A helical glutamine on the target, a bacterial YCII-related domain-containing protein, lay against CDR2 of the starting nanobody and offered that loop its backbone for hydrogen bonding. All structures and binding outcomes here were computed, and none has been measured.

Target sequence: MGLQFGPGQQNSRPLFSSKGDRAVKVNTHSQDSANLFVYFYFNRNDPEKIRQIVPAHIKYWKTANPKDYSGGPFRDRTGGLISFAASNLEEATKIILNDPFIQEDLIEQKWIKEWILD

Starting nanobody: QVQLQESGGGLVEAGGSLRLSCLGSGLFSILFKVGWFRQAPGKEREFVASITGSGSYTNYADSVKGRFTISRDNAKNTVYLQMSSLKPEDTAVYYCAGELFNSPDVWGQGTQVTVSS

Folding the sequences together gives this model.
């Protein structure tokens, strides 16, 4: 039994399907920028606390504003997707770790992948 | 890689106190949560307490609420479990564990706590 810090976590299935490489010329963009990281998450079912923390979550990402930032909630508001450039997984993880949703233990499931845009 | 090492276990009389430490090395700063678990002989491992990376959220098993306090010192890469009002049923090996992004959790080797009656 794996370590769990709460119900419903350790979803090992990534939400990003293996879409085959979109760019056959991967080497064309290997030098342009730091790698993109995609952070995909679902919130715990605690709508009152989530509503309370949403302003801080928005402010954090607006203030941190990492390079090539893009993000927002899913239409059904069950979670969100955030992407940004970082030099490696450690840097990306430190940025995500400071998200108020993480700090207040409001994330049920989360994944991160390095995404190669070619 | 992240490594965790527990310390501070020992023998204590019922009603006494102990403070366990979990020292992290390597990439300790990327742990999303750190927690304590315990396992008594012949029993399954059970959750005791957890703290988020920032320290802003803590959670406790019902059996220890009010008696145990988890805290962290980021400058020392250490998480503490302050145990007070100890009971014989708190006797167990205590393990520190940390949650990583999309990876198996990290576990320490454990430290023995024995509470005598």
């Amino acid at each position: 039994m794996g370590l769990q810090f709460g119900p419903g976590q350790q979803n090992s299935r990534p939400l990003f399907s293996s879409k085959g490489d979109r760019a056959v010329k991967v080497n064309t963009h290997s030098q342009d920028s730091a790698n993109l990281f995609v952070y995909f998450y679902f919130n715990r079912n605690d709508p009152e606390k989530i509503r309370q923390i949403v302003p801080a979550h928005i402010k954090y990402w607006k203030t941190a504003n990492p390079k090539d930032y893009s993000g927002g909630p899913f239409r059904d508001r069950t979670g969100g997707l955030i992407s940004f450039a970082a030099s490696n997984l450690e840097e990306a993880t430190k940025i995500i770790l400071n998200d108020p949703f993480i700090q207040e233990d409001l994330i049920e499931q989360k994944w991160i992948k390095e995404w190669i845009l070619d | 890689q992240v490594q965790l090492q527990e310390s501070g276990g020992g023998l204590v009389e019922a009603g006494g106190s102990l403070r366990l430490s979990c020292l992290g090395s390597g990439l300790f700063s990327i742990l999303f949560k750190v927690g304590w678990f315990r396992q008594a002989p012949g029993k399954e491992r059970e959750f005791v307490a957890s703290i988020t990376g920032s320290g802003s959220y803590t959670n406790y098993a019902d059996s220890v609420k009010g008696r145990f306090t988890i805290s962290r010192d980021n400058a020392k890469n250490t998480v503490y479990l302050q145990m007070s009002s100890l009971k014989p049923e708190d006797t167990a090996v205590y393990y520190c564990a940390g949650e990583l992004f999309n990876s198996p959790d990290v576990w320490g080797q454990g430290t023995q706590v024995t509470v005598s009656s």

Numbering is sequential along each chain and follows no antibody scheme. The glutamine was target Q103, contacted by binder T52, S54 and S56. Nearby, binder F32 and F101 covered a largely hydrophobic patch that included target Y39, I96, L97, I102 and I112. Binder E99 formed a salt bridge with target K110, as did binder K33 with target D105. Both chains started with a D105, so watch which one is meant.

Following G53V in CDR2, the target was predicted to be bound worse than by the starting design. The glycine had made no consistent contact, and the valine variant could not be placed reliably on the target. A side chain that branches right next to the backbone may have suited this loop poorly, though there were no new contacts to check that against. G53 stayed.

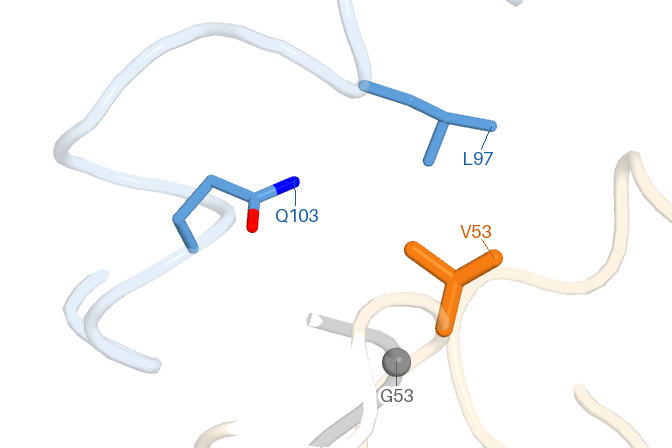
G53V, with the old residue in gray, the new side chain in orange, and target L97 and Q103 in blue. These views use one predicted model apiece and draw its polar contacts as dashes; the text goes by what most predictions agree on, which may be fewer bonds.

Relative to the starting design, a variant with I30L in CDR1 and S50A and Y57A in CDR2 was predicted to bind better. L30 kept the isoleucine's packing against target T93 and K94 and also reached E90. A50 rested against target F5, which the serine had only grazed, while A57 kept the tyrosine's contact with target E104 but gave up D105. The binder also shifted on the target, so the gain could not be assigned to any one replacement. All three were carried forward.

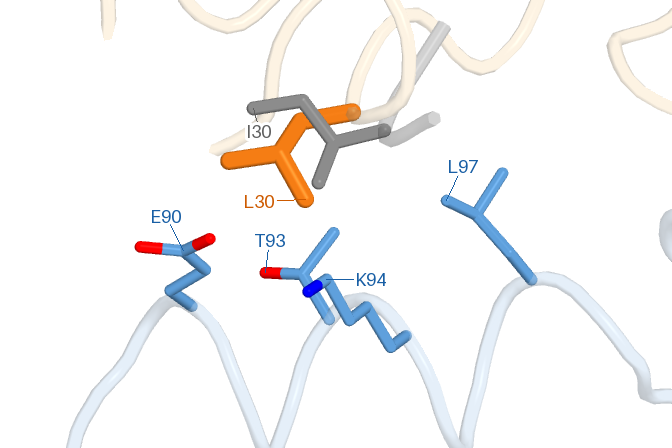
I30L beside target E90, T93, K94 and L97.

With G98F and D105Y in the binder's CDR3, computed affinity fell far below that of the best design so far. G98 had brushed target L3 and F5, and binder D105 had lain against L3 and hydrogen-bonded to its backbone. The variant gave no dependable binding mode. A ring in place of glycine might have disrupted the base of CDR3, but the replacements were not separated, and both were dropped.

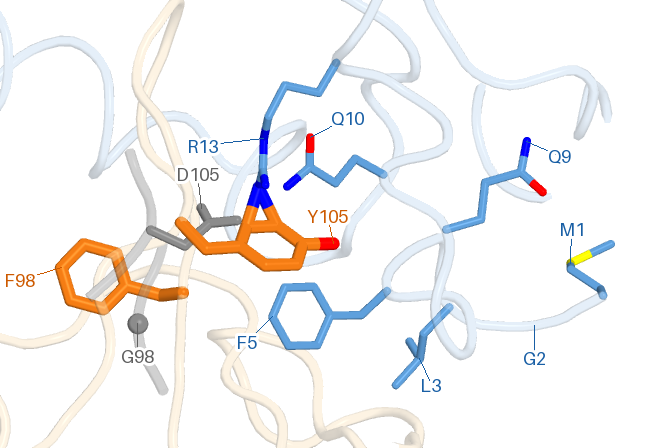
Binder G98F and D105Y, with target residues including L3, F5, Q9 and R13.

After L30K and S54G, the target was expected to be bound worse than by the best design so far. In a shifted pose, K30 touched target E90 but lost the leucine's packing on T93 and K94. G54 traded the serine's packing against target Q103 for a hydrogen bond from its own backbone. Lysine was plausibly a poor neighbor for the positively charged K94, although the glycine may have contributed too. Neither was kept.

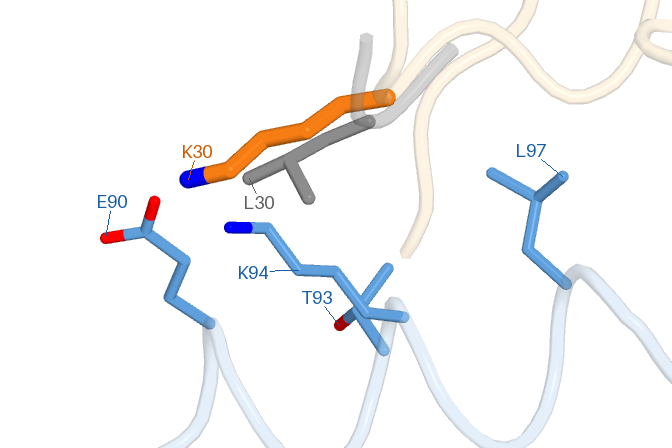
L30K with target E90, T93, K94 and L97.

Compared with the best design so far, a binder carrying S54H and D105W had better predicted binding. Where serine had simply rested on target Q103, H54 packed against both N98 and Q103, hydrogen-bonded to N98, and bonded to Q103 through its backbone. W105 lost the aspartate's hold on target L3 and found no lasting partner. The pose moved, and binder F37 and E99 came away from target F5. The histidine's contacts were the visible gain, but that alone did not show which replacement mattered. Both were carried forward.

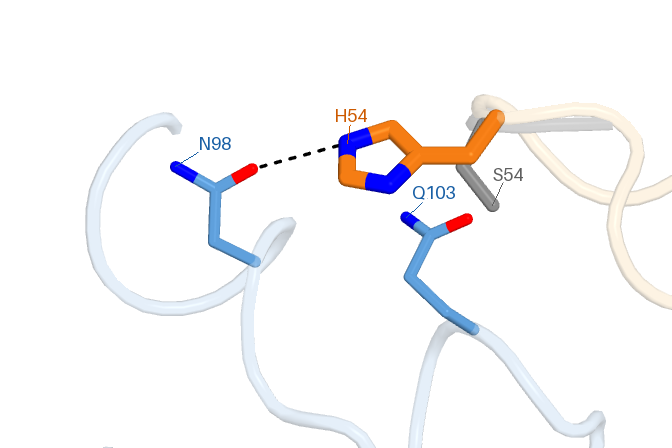
S54H next to target N98 and Q103.

The binder was next modified by H54S and A57Y, both returns to starting residues, and its modelled affinity fell. S54 packed against and hydrogen-bonded to target Q103 but did not reach N98. Y57 touched target D105 as well as E104, so covering more of this acidic pair was not enough to make a better variant. H54 and A57 stayed.

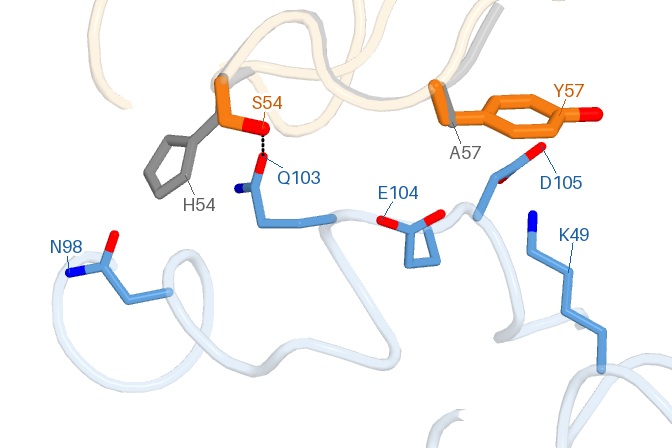
H54S and A57Y among target K49, N98, Q103, E104 and D105.

Following T52D and E99G, predicted binding was far worse than for the best design so far. T52 had hydrogen-bonded to the backbone of target Q103 and packed against Q103 and D105, while E99 had paired with target K110. No trustworthy pose emerged for the variant. Aspartate would put a negative charge near target E104 and D105, and glycine cannot form a salt bridge, so either could have been responsible. Both were discarded.

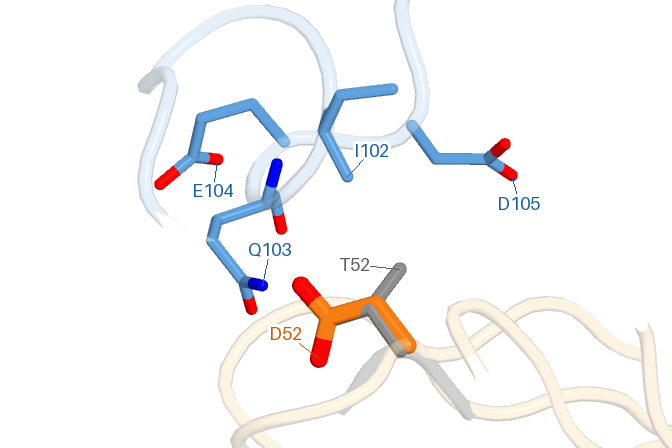
T52D laid onto the earlier design's pose, with target I102, Q103, E104 and D105.

Relative to the best design so far, F32P in CDR1 was computed to bind far worse. The phenylalanine had spanned target T93, I96, L97, I102 and K110, whereas proline reached only L97 and K110. The likely reason was the loss of a broad nonpolar ring over a hydrophobic patch, perhaps compounded by proline's restriction of the loop backbone. F32 was retained.

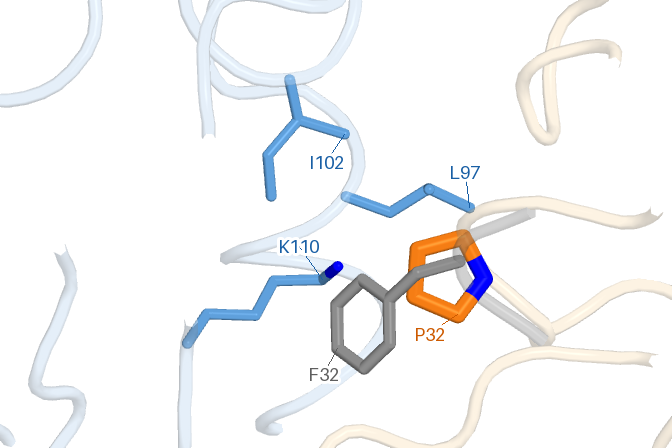
F32P with target L97, I102 and K110, the old binder laid onto the new pose.

When T52N and H54P were introduced together, expected affinity dropped sharply. N52 preserved the hydrogen bond to the backbone of target Q103 but not the threonine's packing. P54 still touched Q103 but lost N98 and the histidine's hydrogen bonds, consistent with proline having no donor to offer. The binder moved, with A57 leaving target E104 and binder F37 and W105 meeting target F5. The pair was rejected.

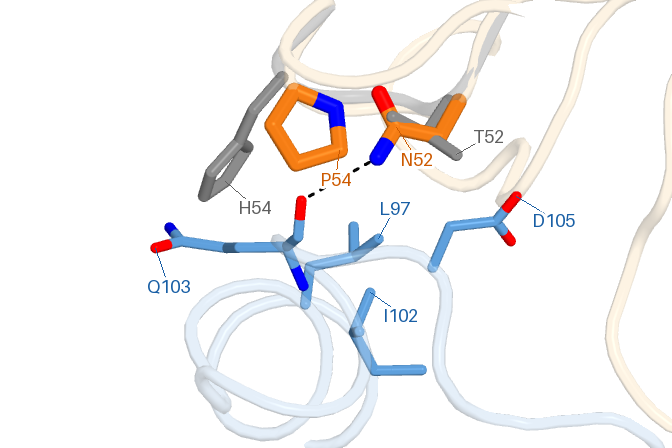
T52N and H54P near target L97, I102, Q103 and D105, the old binder superposed on the new pose.

With S29T, L31F and E99V in place, the target was predicted to be bound much more weakly than by the best design so far. Binder positions 29 and 31 only skimmed target L97, before and after. V99 lost the salt bridge to target K110, and binder F32 slipped off I96, although the G53 backbone gained a hydrogen bond to Q103. The missing charge pair was a reasonable suspect, but the CDR1 replacements could also have hurt. None was kept.

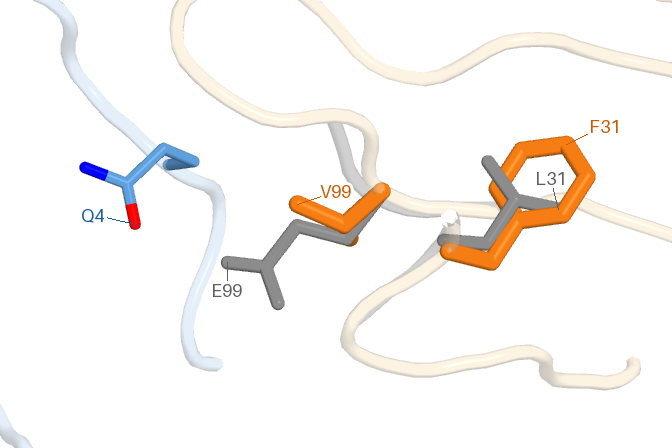
E99V and L31F with target Q4, the old binder laid onto the new pose.

Against the best design so far, L30S was modelled as a weaker binder. The leucine's packing on target E90, T93 and K94 dwindled to glancing contact, and binder F101 lost T93. Even charged helix residues have aliphatic stems that a leucine can lie against, and serine was probably too short and polar to use them. L30 stayed.

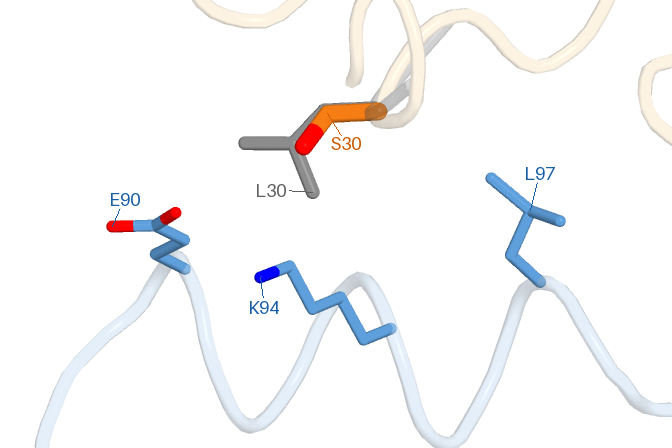
L30S beside target E90, K94 and L97, the old binder overlaid on the new pose.

The binder was then modified by H54S alone, and its predicted affinity held about steady. Serine gave up target N98 but hydrogen-bonded to Q103 through both side chain and backbone. This suggested that the earlier gain from S54H with D105W owed more to the replacement at binder position 105, for reasons the contacts did not reveal. It also pointed to the tyrosine as the liability when H54S and A57Y came together. With nothing gained, H54 remained.

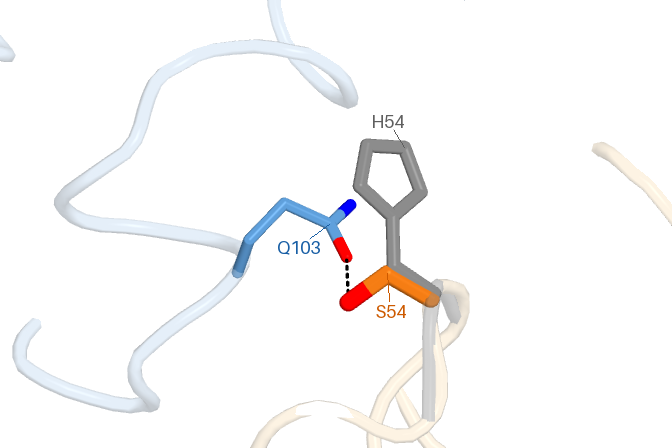
H54S and target Q103, the old binder laid onto the new pose.

Following S29M, the target was expected to be held less well than by the best design so far. Methionine, like serine, scarcely reached target L97. Binder N102 even gained packing against target W111 and a backbone-to-backbone hydrogen bond with K110, so the contacts did not explain the decline. S29 was kept.

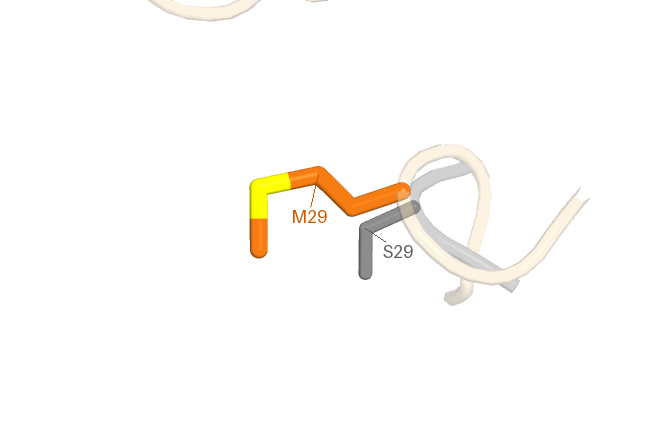
S29M, with no target residue close enough to be drawn.

Relative to the best design so far, N59Y in CDR2 was predicted to bind far worse. Tyrosine kept the asparagine's hydrogen bond to target D105 and added packing there. However, the pose changed, and binder T52 and A57 lost their packing on target Q103 and E104, respectively. The larger side chain may have satisfied its own partner at the price of displacing the rest of the loop. N59 stayed.

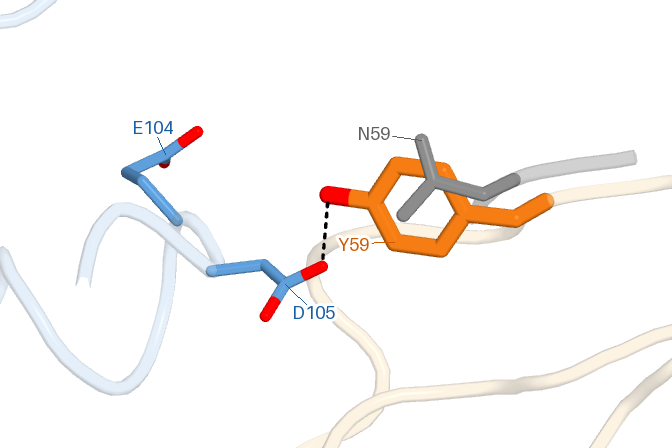
N59Y next to target E104 and D105.

With G55Y as the only replacement, computed affinity fell steeply. Neither residue did more than graze target Q103, and the changes appeared in the neighbors. Binder T52 lost its hydrogen bond and packing with Q103, and H54 lost its bond to N98, while S56 gained packing on Q103. Glycine probably allowed a turn geometry that tyrosine could not match, and it was retained.

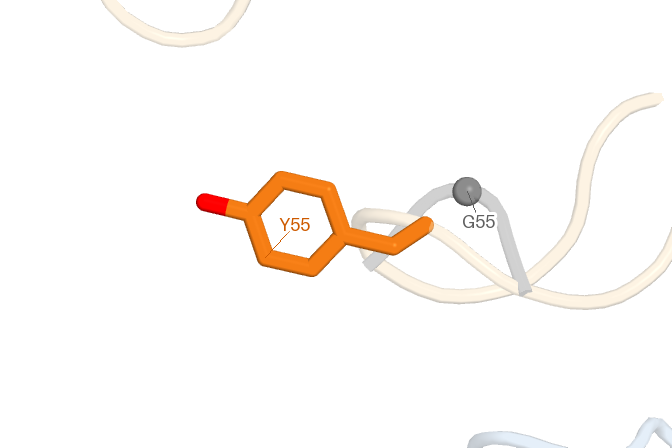
G55Y, the old binder laid onto the new pose, with no target residue near enough to show.

After G53N, the target was predicted to be bound better than by the best design so far. Glycine had made only marginal contact with target Q103, whereas asparagine packed against L97 at the edge of the hydrophobic patch. Asparagine tolerates glycine-like backbone angles much better than valine does, which could explain why it helped where G53V had hurt. N53 was carried forward.

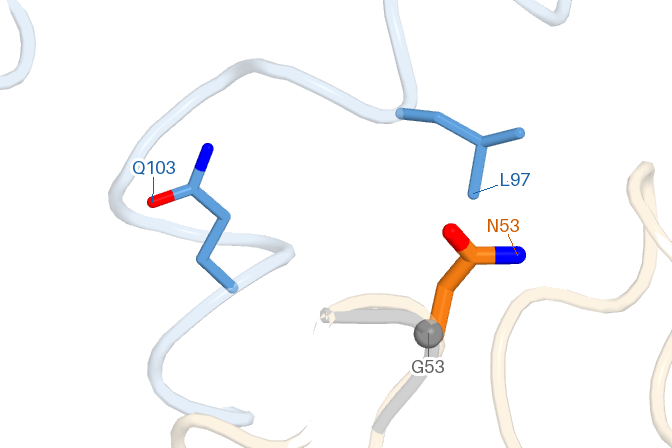
G53N with target L97 and Q103.

Compared with that new best design, L27T in CDR1 was expected to bind about the same. By this stage the leucine only brushed target E90, and threonine made no regular contact, so there was apparently little to lose. L27 was left in place.

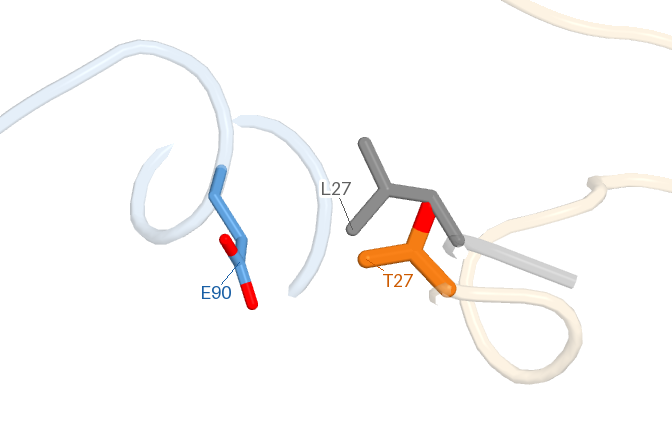
L27T and target E90.

The binder was modified by H54Q and E99Y, and its modelled affinity fell a long way. Q54 kept a hydrogen bond to target N98 and packing on Q103, but lost the packing on N98 and the bond to Q103. Y99 replaced the salt bridge to target K110 with a hydrogen bond, and binder L30 gained contact with L97. Since position 54 had tolerated serine, the lost charge was the likelier cause, though it was not isolated. Neither replacement was kept.

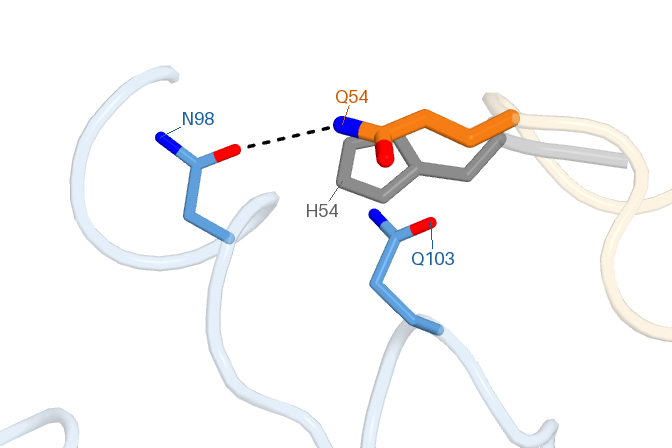
H54Q beside target N98 and Q103, the old binder superposed on the new pose.

Following L31S, predicted binding was worse than for the best design so far. Both side chains barely reached target L97, so the contacts offered no explanation. The leucine may have helped support CDR1 next to F32, and it stayed.

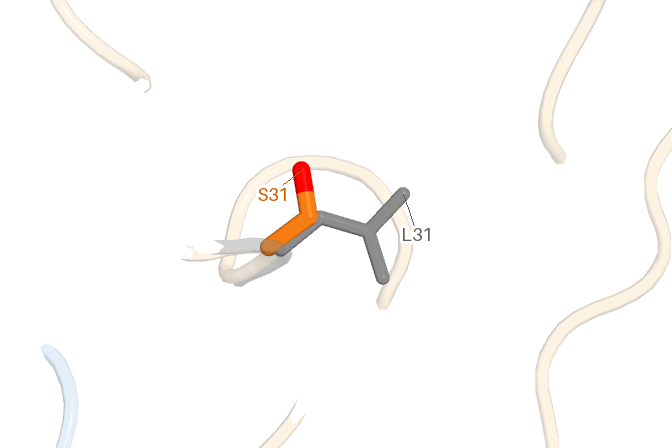
L31S, with no target residue within drawing range.

The best design overall was the G53N variant, which carried I30L, S50A, G53N, S54H, Y57A and D105W. It was predicted to bind far better than the starting nanobody, with a confidently modelled interface.

Final sequence: QVQLQESGGGLVEAGGSLRLSCLGSGLFSLLFKVGWFRQAPGKEREFVAAITNHGSATNYADSVKGRFTISRDNAKNTVYLQMSSLKPEDTAVYYCAGELFNSPWVWGQGTQVTVSS

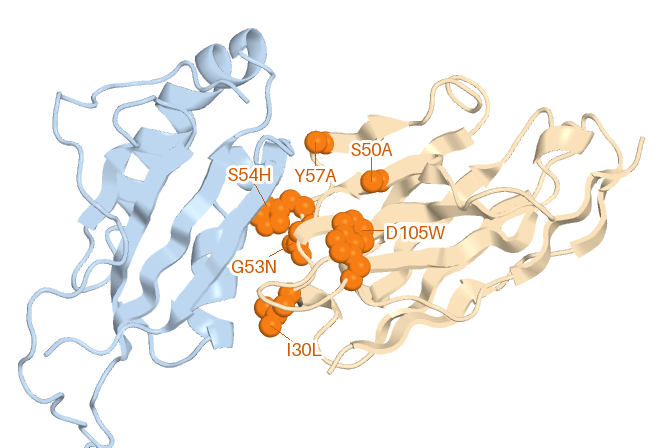
The whole final complex, with the target in pale blue, the binder in pale orange and the side chains that differ from the start as orange spheres.

For this target, the predictions favored nonpolar cover over the helix and adjoining strands. That meant an aromatic ring at binder position 32 against target I96, L97 and I102, and leucine at 30 against E90, T93 and K94. Binder F101 covered the patch around target Y39, W111 and I112, though it was never varied. Charge pairs flanked this core, binder K33 with target D105 and binder E99 with target K110. Every variant lacking E99 had far worse predicted binding, although each carried other replacements too.

Around target Q103, E104 and D105, the predictions favored a mostly compact, polar CDR2: threonine at 52, asparagine at 53 and 59, histidine or serine at 54, glycine at 55 and alanine at 57. They disfavored valine at 53, tyrosine at 55, 57 or 59, proline at 32 and serine at 30. They also preferred binder S29, L31 and apparently W105 despite little or no direct contact, so a position that hardly touched the target was not necessarily free to change.